# Shaping a minibinder against glutamyl-tRNA amidotransferase

Our target is a protein chain, possibly a single domain, from bacterial glutamyl-tRNA amidotransferase. The site is a largely helical surface that mixes aromatic and aliphatic side chains with charges of both signs.

Here is the target: MLLDKIQTQMTQALKNRDAVRLETLRFLLSAIRYQAIDKYGAGSETKVTDDDVITVVKKQVKTHQEAIDLYQKAGRDDLAGRESQQLAILVTFLPAQMDDQKLRDLLSPIIKSGETDFGAAMGQAMKLVAGRASGERVSTLVTQMIKGK

And here is our starting binder, 93 residues long: MTVRERFRRFIRRNVGPVYPELADELLEEVEADPSLEDDPDAFSRFLLFSGLYRLKVIKGKAGEEDPDSEAYRQADAAVDRYKEAIVEWVAAQ

The predicted pose of the binder on its target:
């Protein structure tokens, strides 16, 4: 369970006095708890799935990326550096991301099967990808591959 | 004015008018966390990774229900104003 892994790492961060990791994981757990209450009701932490955790991690990653941009525009590269450290911690909870060539190779059988409906192709593609590429990347490739037929 | 007092003012000004329950929750979380004591950078991170995050969740839910709704427009505007206020907050540090 990813939730258990996060909780274990937070306990270790406290013991090791790793302030950056501790703060990162505290914000992440707070966001997971908020989602769990919204989705399953109060006291429903045992219902949280790994997919729920991954969803929250992706949103936190996007927020950290936005923070890096804001701090750099404000001339605060020191704060952007801390954000980059927190971002690096968060991405360790995501599945390994697939490069473009592997993604094309994975998706090509869908197009070779003759599928031309975007919705059907996207459904099949997202199932095969299993979180190892963004929906935007998959959508772009599926669209290109359908048009190239 | 202390950083904590500036944080309270920020939340009341930028969250409270539209989402008063969220504002109360954010203020309570900060009051319960002494590790944020008088560190403007820690407050900046809280504004981003709790405050902005939760506003974006509200926006996302409203957009899923009806992207043409007043609720979505309100949340979208709240997110945009909050981001602008964050830039001002960072610049004032």
């Amino acid at each position: 369970m990813l939730l258990d892994k996060i909780q274990t790492q937070m306990t270790q961060a406290l013991k090791n006095r790793d302030a950056v990791r501790l703060e990162t994981l505290r914000f992440l757990l707070s966001a997971i708890r908020y989602q769990a209450i919204d989705k399953y009701g109060a006291g429903s932490e045992t219902k949280v799935t790994d997919d729920d955790v991954i969803t929250v991690v992706k949103k936190q990653v996007k927020t950290h990326q936005e923070a890096i941009d804001l701090y750099q525009k404000a001339g605060r590269d020191d704060l952007a550096g801390r954000e980059s450290q927190q971002l690096a911690i968060l991405v360790t909870f995501l599945p390994a991301q697939m490069d473009d060539q592997k993604l094309r190779d994975l998706l090509s059988p869908i197009i070779k099967s003759g599928e031309t409906d975007f919705g059907a192709a996207m459904g099949q593609a997202m199932k095969l990808v299993a979180g190892r590429a963004s929906g935007e990347r998959v959508s772009t490739l599926v669209t290109q591959m359908i048009k190239g037929k | 004015m202390t950083v904590r007092e500036r944080f309270r003012r920020f939340i009341r000004r930028n969250v409270g008018p539209v989402y008063p329950e969220l504002a109360d929750e954010l203020l309570e979380e900060v009051e319960a966390d002494p590790s944020l004591e008088d560190d403007p950078d820690a407050f900046s991170r809280f504004l981003l990774f709790s405050g902005l995050y939760r506003l974006k969740v509200i926006k996302g839910k409203a957009g899923e229900e009806d992207p043409d709704s007043e609720a979505y427009r309100q949340a979208d505007a709240a997110v945009d104003r909050y981001k602008e206020a964050i830039v001002e907050w960072v610049a004032a540090q």

Every structure and outcome here is computed, with nothing measured in the lab. Each candidate is built on the baseline, the best design so far, and the changes are always to the binder.

## Candidate 1

We begin with K56L, K83R and V90R, and predicted affinity comes out far behind the baseline. Both lysines originally form salt bridges with target E66, while V90 rests against target Y71, A74 and R76. Removing one bridge and putting a positive charge near R76 could both hurt, but the variant has no reliable pose to inspect.

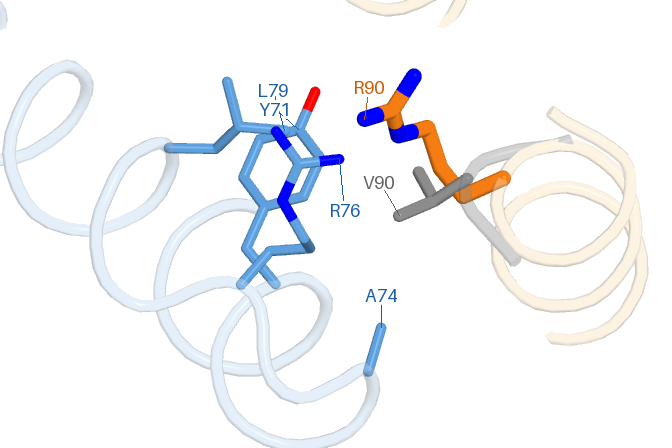
V90R near target Y71, A74, R76 and L79, with the old side chain gray, the new one orange and target residues blue. Only one of the repeated predictions is pictured each time, with dashes for its possible hydrogen bonds; a bond that most other predictions lack is treated as absent in the text.

## Candidate 2

With A32E, F49D, Y53F and V57A, the interface is predicted to bind about the same. On helix 3, position 49 keeps target F27, loses T63 and H64, and brings a negative charge near E23 and E83. Binder F53 retains target A31 and K59 and adds Q60. The effects may cancel, or the ring at 49 may be dispensable.

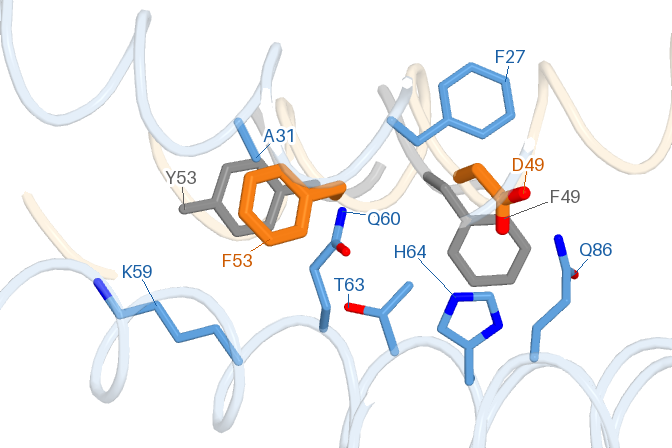
F49D and Y53F, with target F27, A31, K59, Q60, T63 and H64.

## Candidate 3

With L48V alone, the modelled complex seems far more tightly bound. Leucine touches target A67 and Y71; valine reaches only A67. Next door, binder F49 trades target T63 and E83 for T24, Q60 and Q86. Perhaps the shorter side chain lets helix 3 settle more comfortably. This becomes our baseline.

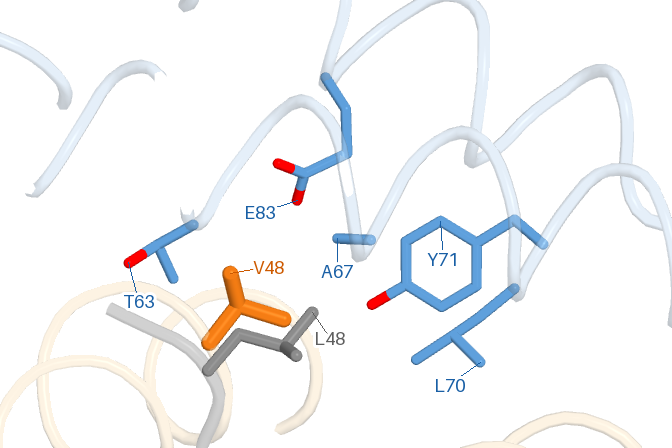
L48V beside target A67, L70 and Y71.

## Candidate 4

Next come S44A, Y53F, A62L and G63A, and predicted affinity comes out ahead. Without its hydroxyl, the ring at 53 keeps target A31, K59 and Q60 and adds V56, a plausible hydrophobic partner. Binder R54 gains a hydrogen bond to target S30. The other changed positions make little or no contact, though alanine might steady the helix. We cannot divide the credit, and all four carry forward.

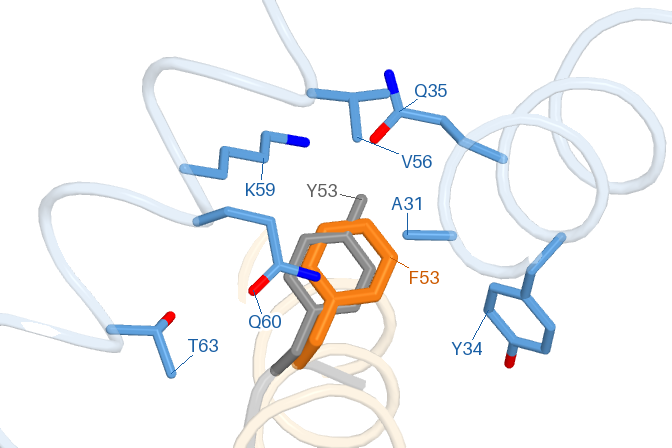
Y53F among target A31, V56, K59 and Q60.

## Candidate 5

For R45K, L52N and K61H, the interface is predicted to bind much worse. Position 45 moves its salt bridge from target E23 to E83. Position 52 exchanges packing on target T63 for a hydrogen bond to E66, and 61 goes from a salt bridge to a hydrogen bond with target D38. The new polar contacts apparently fail to replace the old interactions.

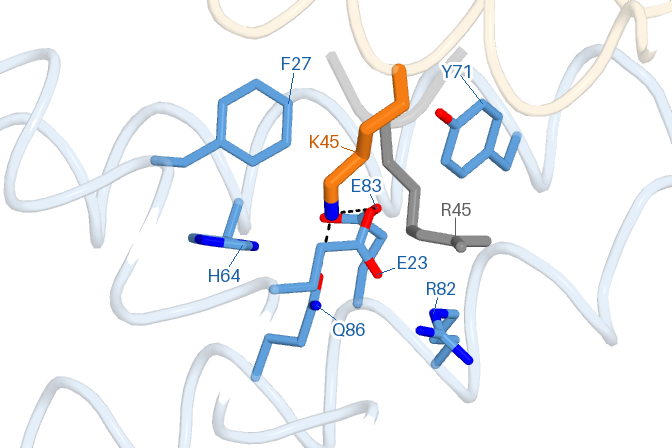
R45K with target E23, F27, R82, E83 and Q86.

## Candidate 6

With D41Y, F49L, R54E and I58Y, the modelled complex seems much more loosely bound. Tyrosine at 41 still touches target L79 but cannot form the salt bridge to R76. Leucine at 49 keeps only target F27 and H64, and glutamate at 54 loses the hydrogen bond to target S30 and just grazes Y34. Any of these could contribute.

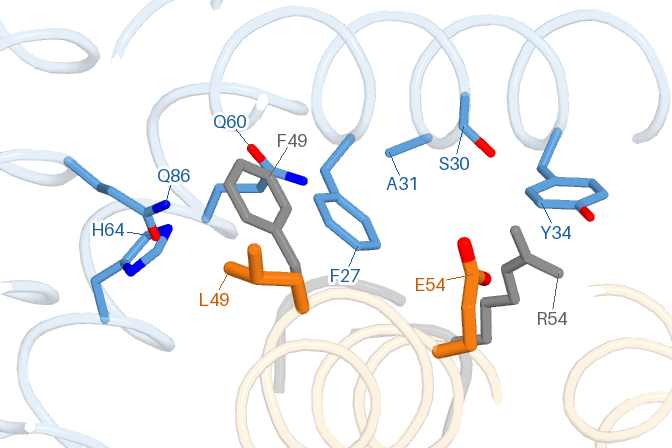
F49L and R54E near target F27, S30, Y34 and H64.

## Candidate 7

Now take F53L, K83I and V90A: predicted affinity falls far behind. In the baseline, F53 lies against target A31, V56, K59 and Q60. On helix 4, K83 pairs with target E66, and V90 meets target Y71, R76 and L79. Two hydrophobic groups shrink and a charge disappears, which could explain the loss, though the resulting pose is too uncertain to say.

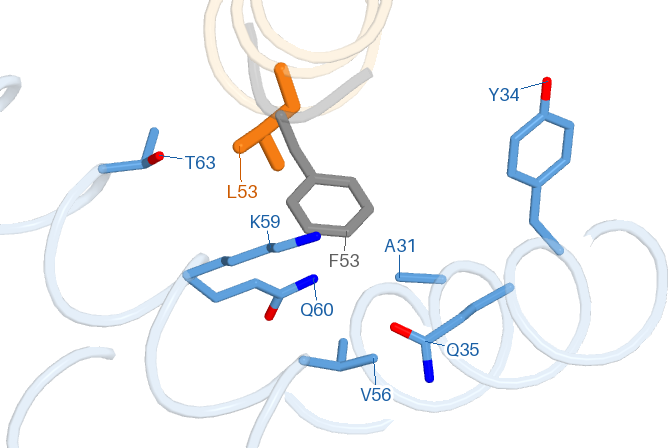
F53L with target A31, V56, K59 and Q60.

## Candidate 8

For D68N, the interface is predicted to bind essentially no differently. Neither residue makes lasting contact with the target from this loop, so the charge here seems to matter little. The baseline stays.

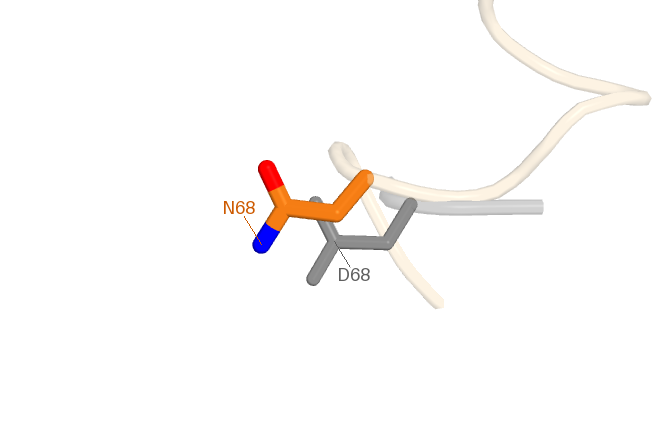
D68N, with no target residue close enough to draw.

## Candidate 9

With L22Y, S50F, L52F and R54M, the modelled complex seems far looser. The new rings at 22 and 50 find no steady partner, and the one at 52 lies against target E66 instead of T63. Methionine at 54 preserves packing on target Y34 but loses the hydrogen bond to S30. Added hydrophobic bulk apparently offers little here.

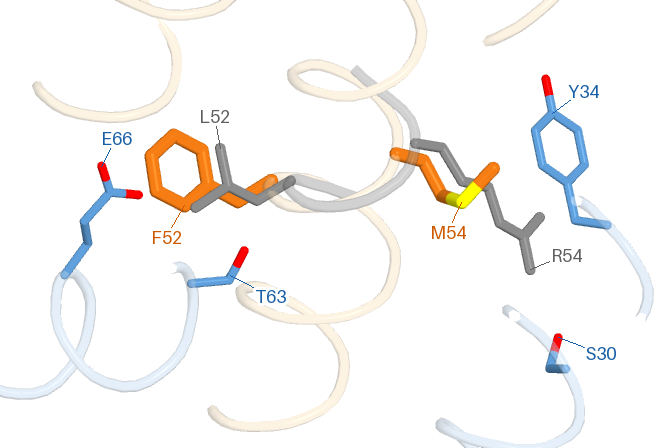
L52F and R54M beside target S30, Y34, T63 and E66.

## Candidate 10

The predicted affinity of D41G comes out far behind, and here we can blame a single change. Aspartate forms a salt bridge with target R76 and leans on L79; glycine merely brushes L79. Even with target D78 nearby, the acid appears well worth having, although glycine may also loosen the helix.

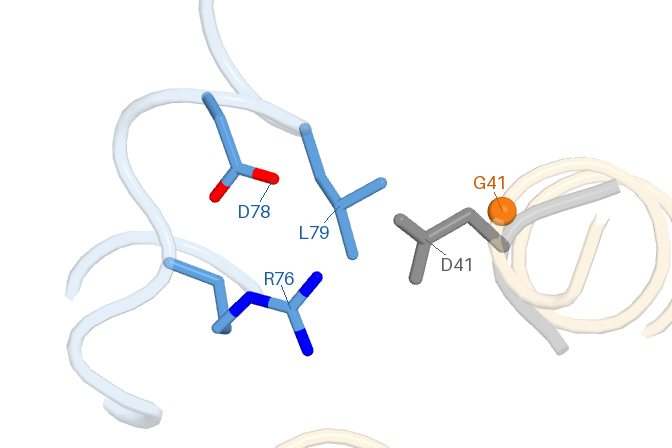
D41G with target R76, D78 and L79.

## Candidate 11

For R45E, S50K, R54E and V90I, the interface is predicted to bind far worse. Reversing the charge at 45 gains a salt bridge to target R82 but puts an acid near E23 and E83, a likely source of repulsion. Position 54 loses target S30 and Y34, K50 finds no partner, and I90 trades target L79 for A74. The whole pose shifts, complicating any single explanation.

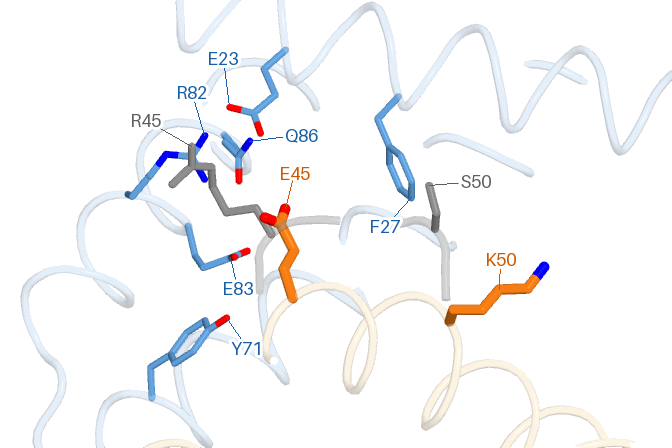
R45E and S50K, with target E23, F27, R82 and E83.

## Candidate 12

With D41V, A44H, F46L and S50G, the modelled complex seems much less tightly bound. Histidine at 44 picks up target Y71 and L79, but position 41 loses its bridge to target R76, position 46 lets go of target F27, and the binder shifts. The damage fits what we saw on removing D41, though other changes may add to it.

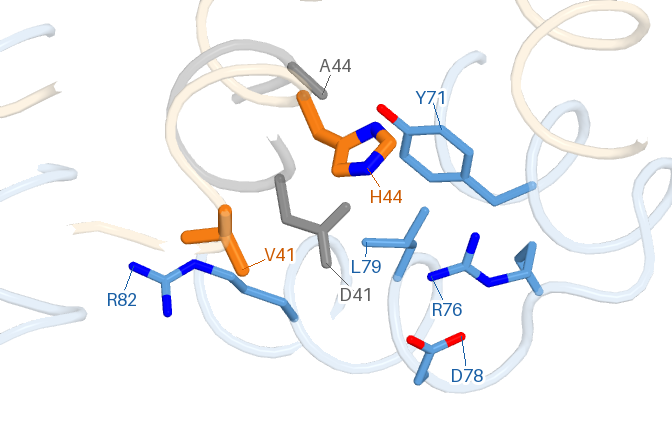
D41V and A44H near target Y71, R76, L79 and R82.

## Candidate 13

Combine S35E, D41L and R45K, and predicted affinity lands far behind. The binder's loop residue 35 loses its hydrogen bond to target R26. Leucine at 41 lies against target L79 and R82, with no bridge to R76, and K45 again pairs with target E83 instead of E23. Hydrophobic contact seems a poor substitute for those charge pairs.

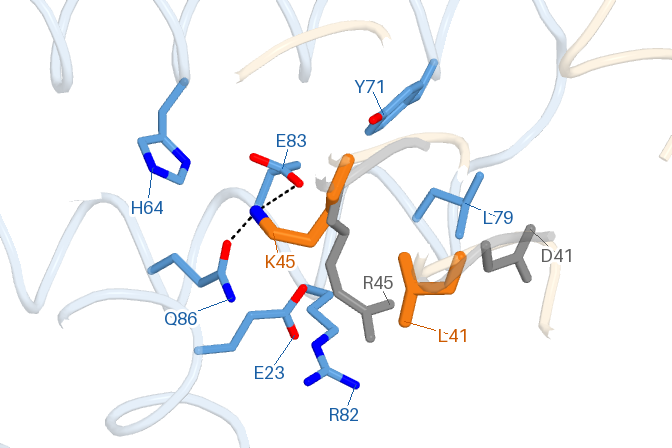
R45K and D41L among target E23, L79, R82 and E83.

## Candidate 14

For F43Y, F49G and D68N, the interface is predicted to bind better. Position 49 gives up packing on target T24, F27, Q60, H64 and L90, keeping only its backbone hydrogen bond to Q60. Meanwhile binder R45 gains target F27, and binder K56 settles against target T63 and E66. Removing the ring may give these neighbors room. D68N alone was neutral, but F43Y is untested by itself and could help without touching the target. All three enter the baseline.

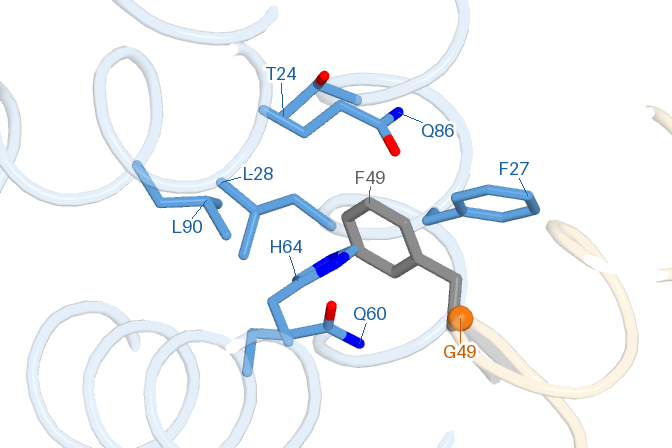
F49G with target T24, F27, Q60, H64 and L90.

## Candidate 15

With R45W, V57H and V87F, the modelled complex seems more loosely bound. Tryptophan keeps arginine's packing on target E23, F27 and R82, but loses the salt bridge to E23. Binder H57 trades target Q35 for a hydrogen bond to D38, and binder F87 extends from target L70 to K73 and A74. The missing charge pair may outweigh these additions.

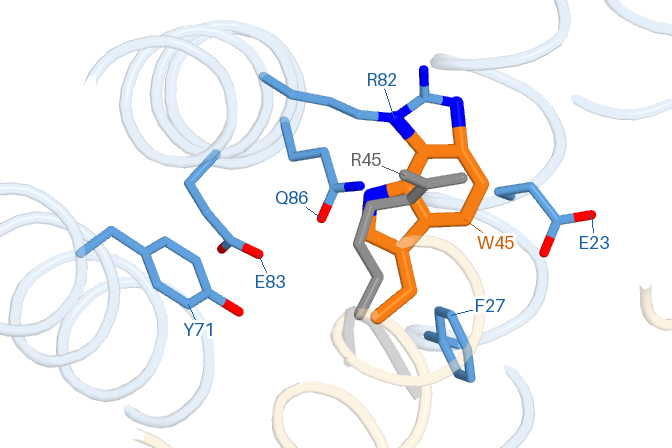
R45W beside target E23, F27 and R82.

## Candidate 16

The predicted affinity with V30G, S35T and R81K comes out about even. Binder positions 30 and 81 have no steady contact before or after, and 35 only skims target R26 either way. Elsewhere, contacts with target F27, S30 and Y34 are lost at little apparent cost. We keep the baseline.

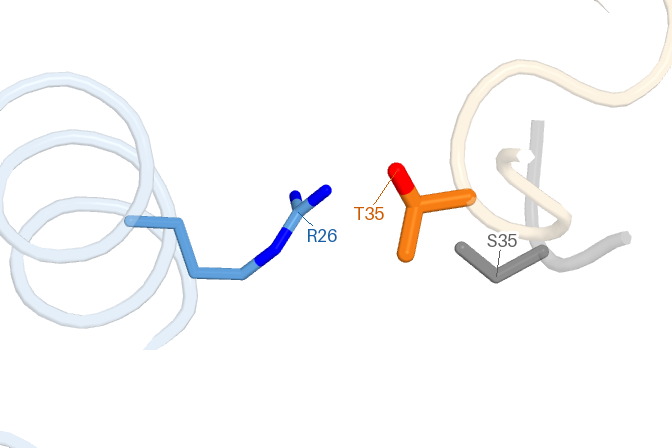
S35T near target R26.

## What this target asks of a binder

The best design is candidate 14, predicted to bind far better than the start, with a confidently modelled interface. It carries F43Y, S44A, L48V, F49G, Y53F, A62L, G63A and D68N.

Its sequence is: MTVRERFRRFIRRNVGPVYPELADELLEEVEADPSLEDDPDAYARFLVGSGLFRLKVIKGKLAEEDPNSEAYRQADAAVDRYKEAIVEWVAAQ

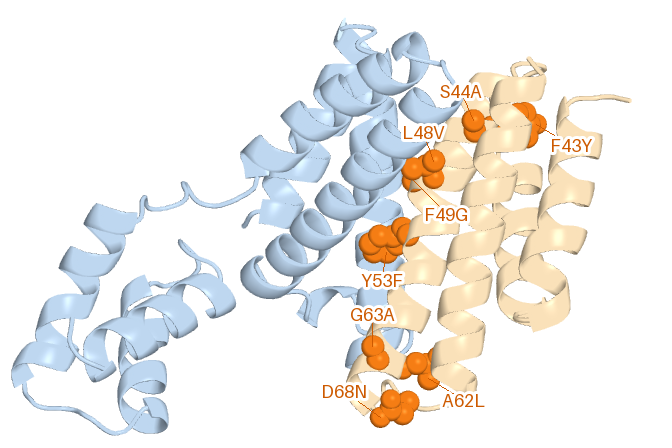
The final complex, with the target pale blue, the binder pale orange and side chains that differ from the start as orange spheres.

The predictions favor a binder whose helix 3 carries most of the interface, supported by helix 4. Single changes give the firmest lessons: keep aspartate at 41, opposite target R76, and prefer valine to leucine at 48, against target A67.

The rest comes from combined changes and is less certain. The models favor arginine at 45 for target E23, and lysines at 56 and 83 for target E66 and at 61 for target D38. For packing, they favor F46 on target F27, L52 on T63, F53 by A31, K59 and Q60, R54 on Y34, and V90 against Y71, R76 and L79. Position 49 can do without a side chain.

Avoid trading salt bridges for hydrophobic bulk, putting acids at 45 or 54, or shrinking 53 and 90 while removing K83. On this surface, the predictions favor matched charges and a comfortable fit over simply touching more of the target.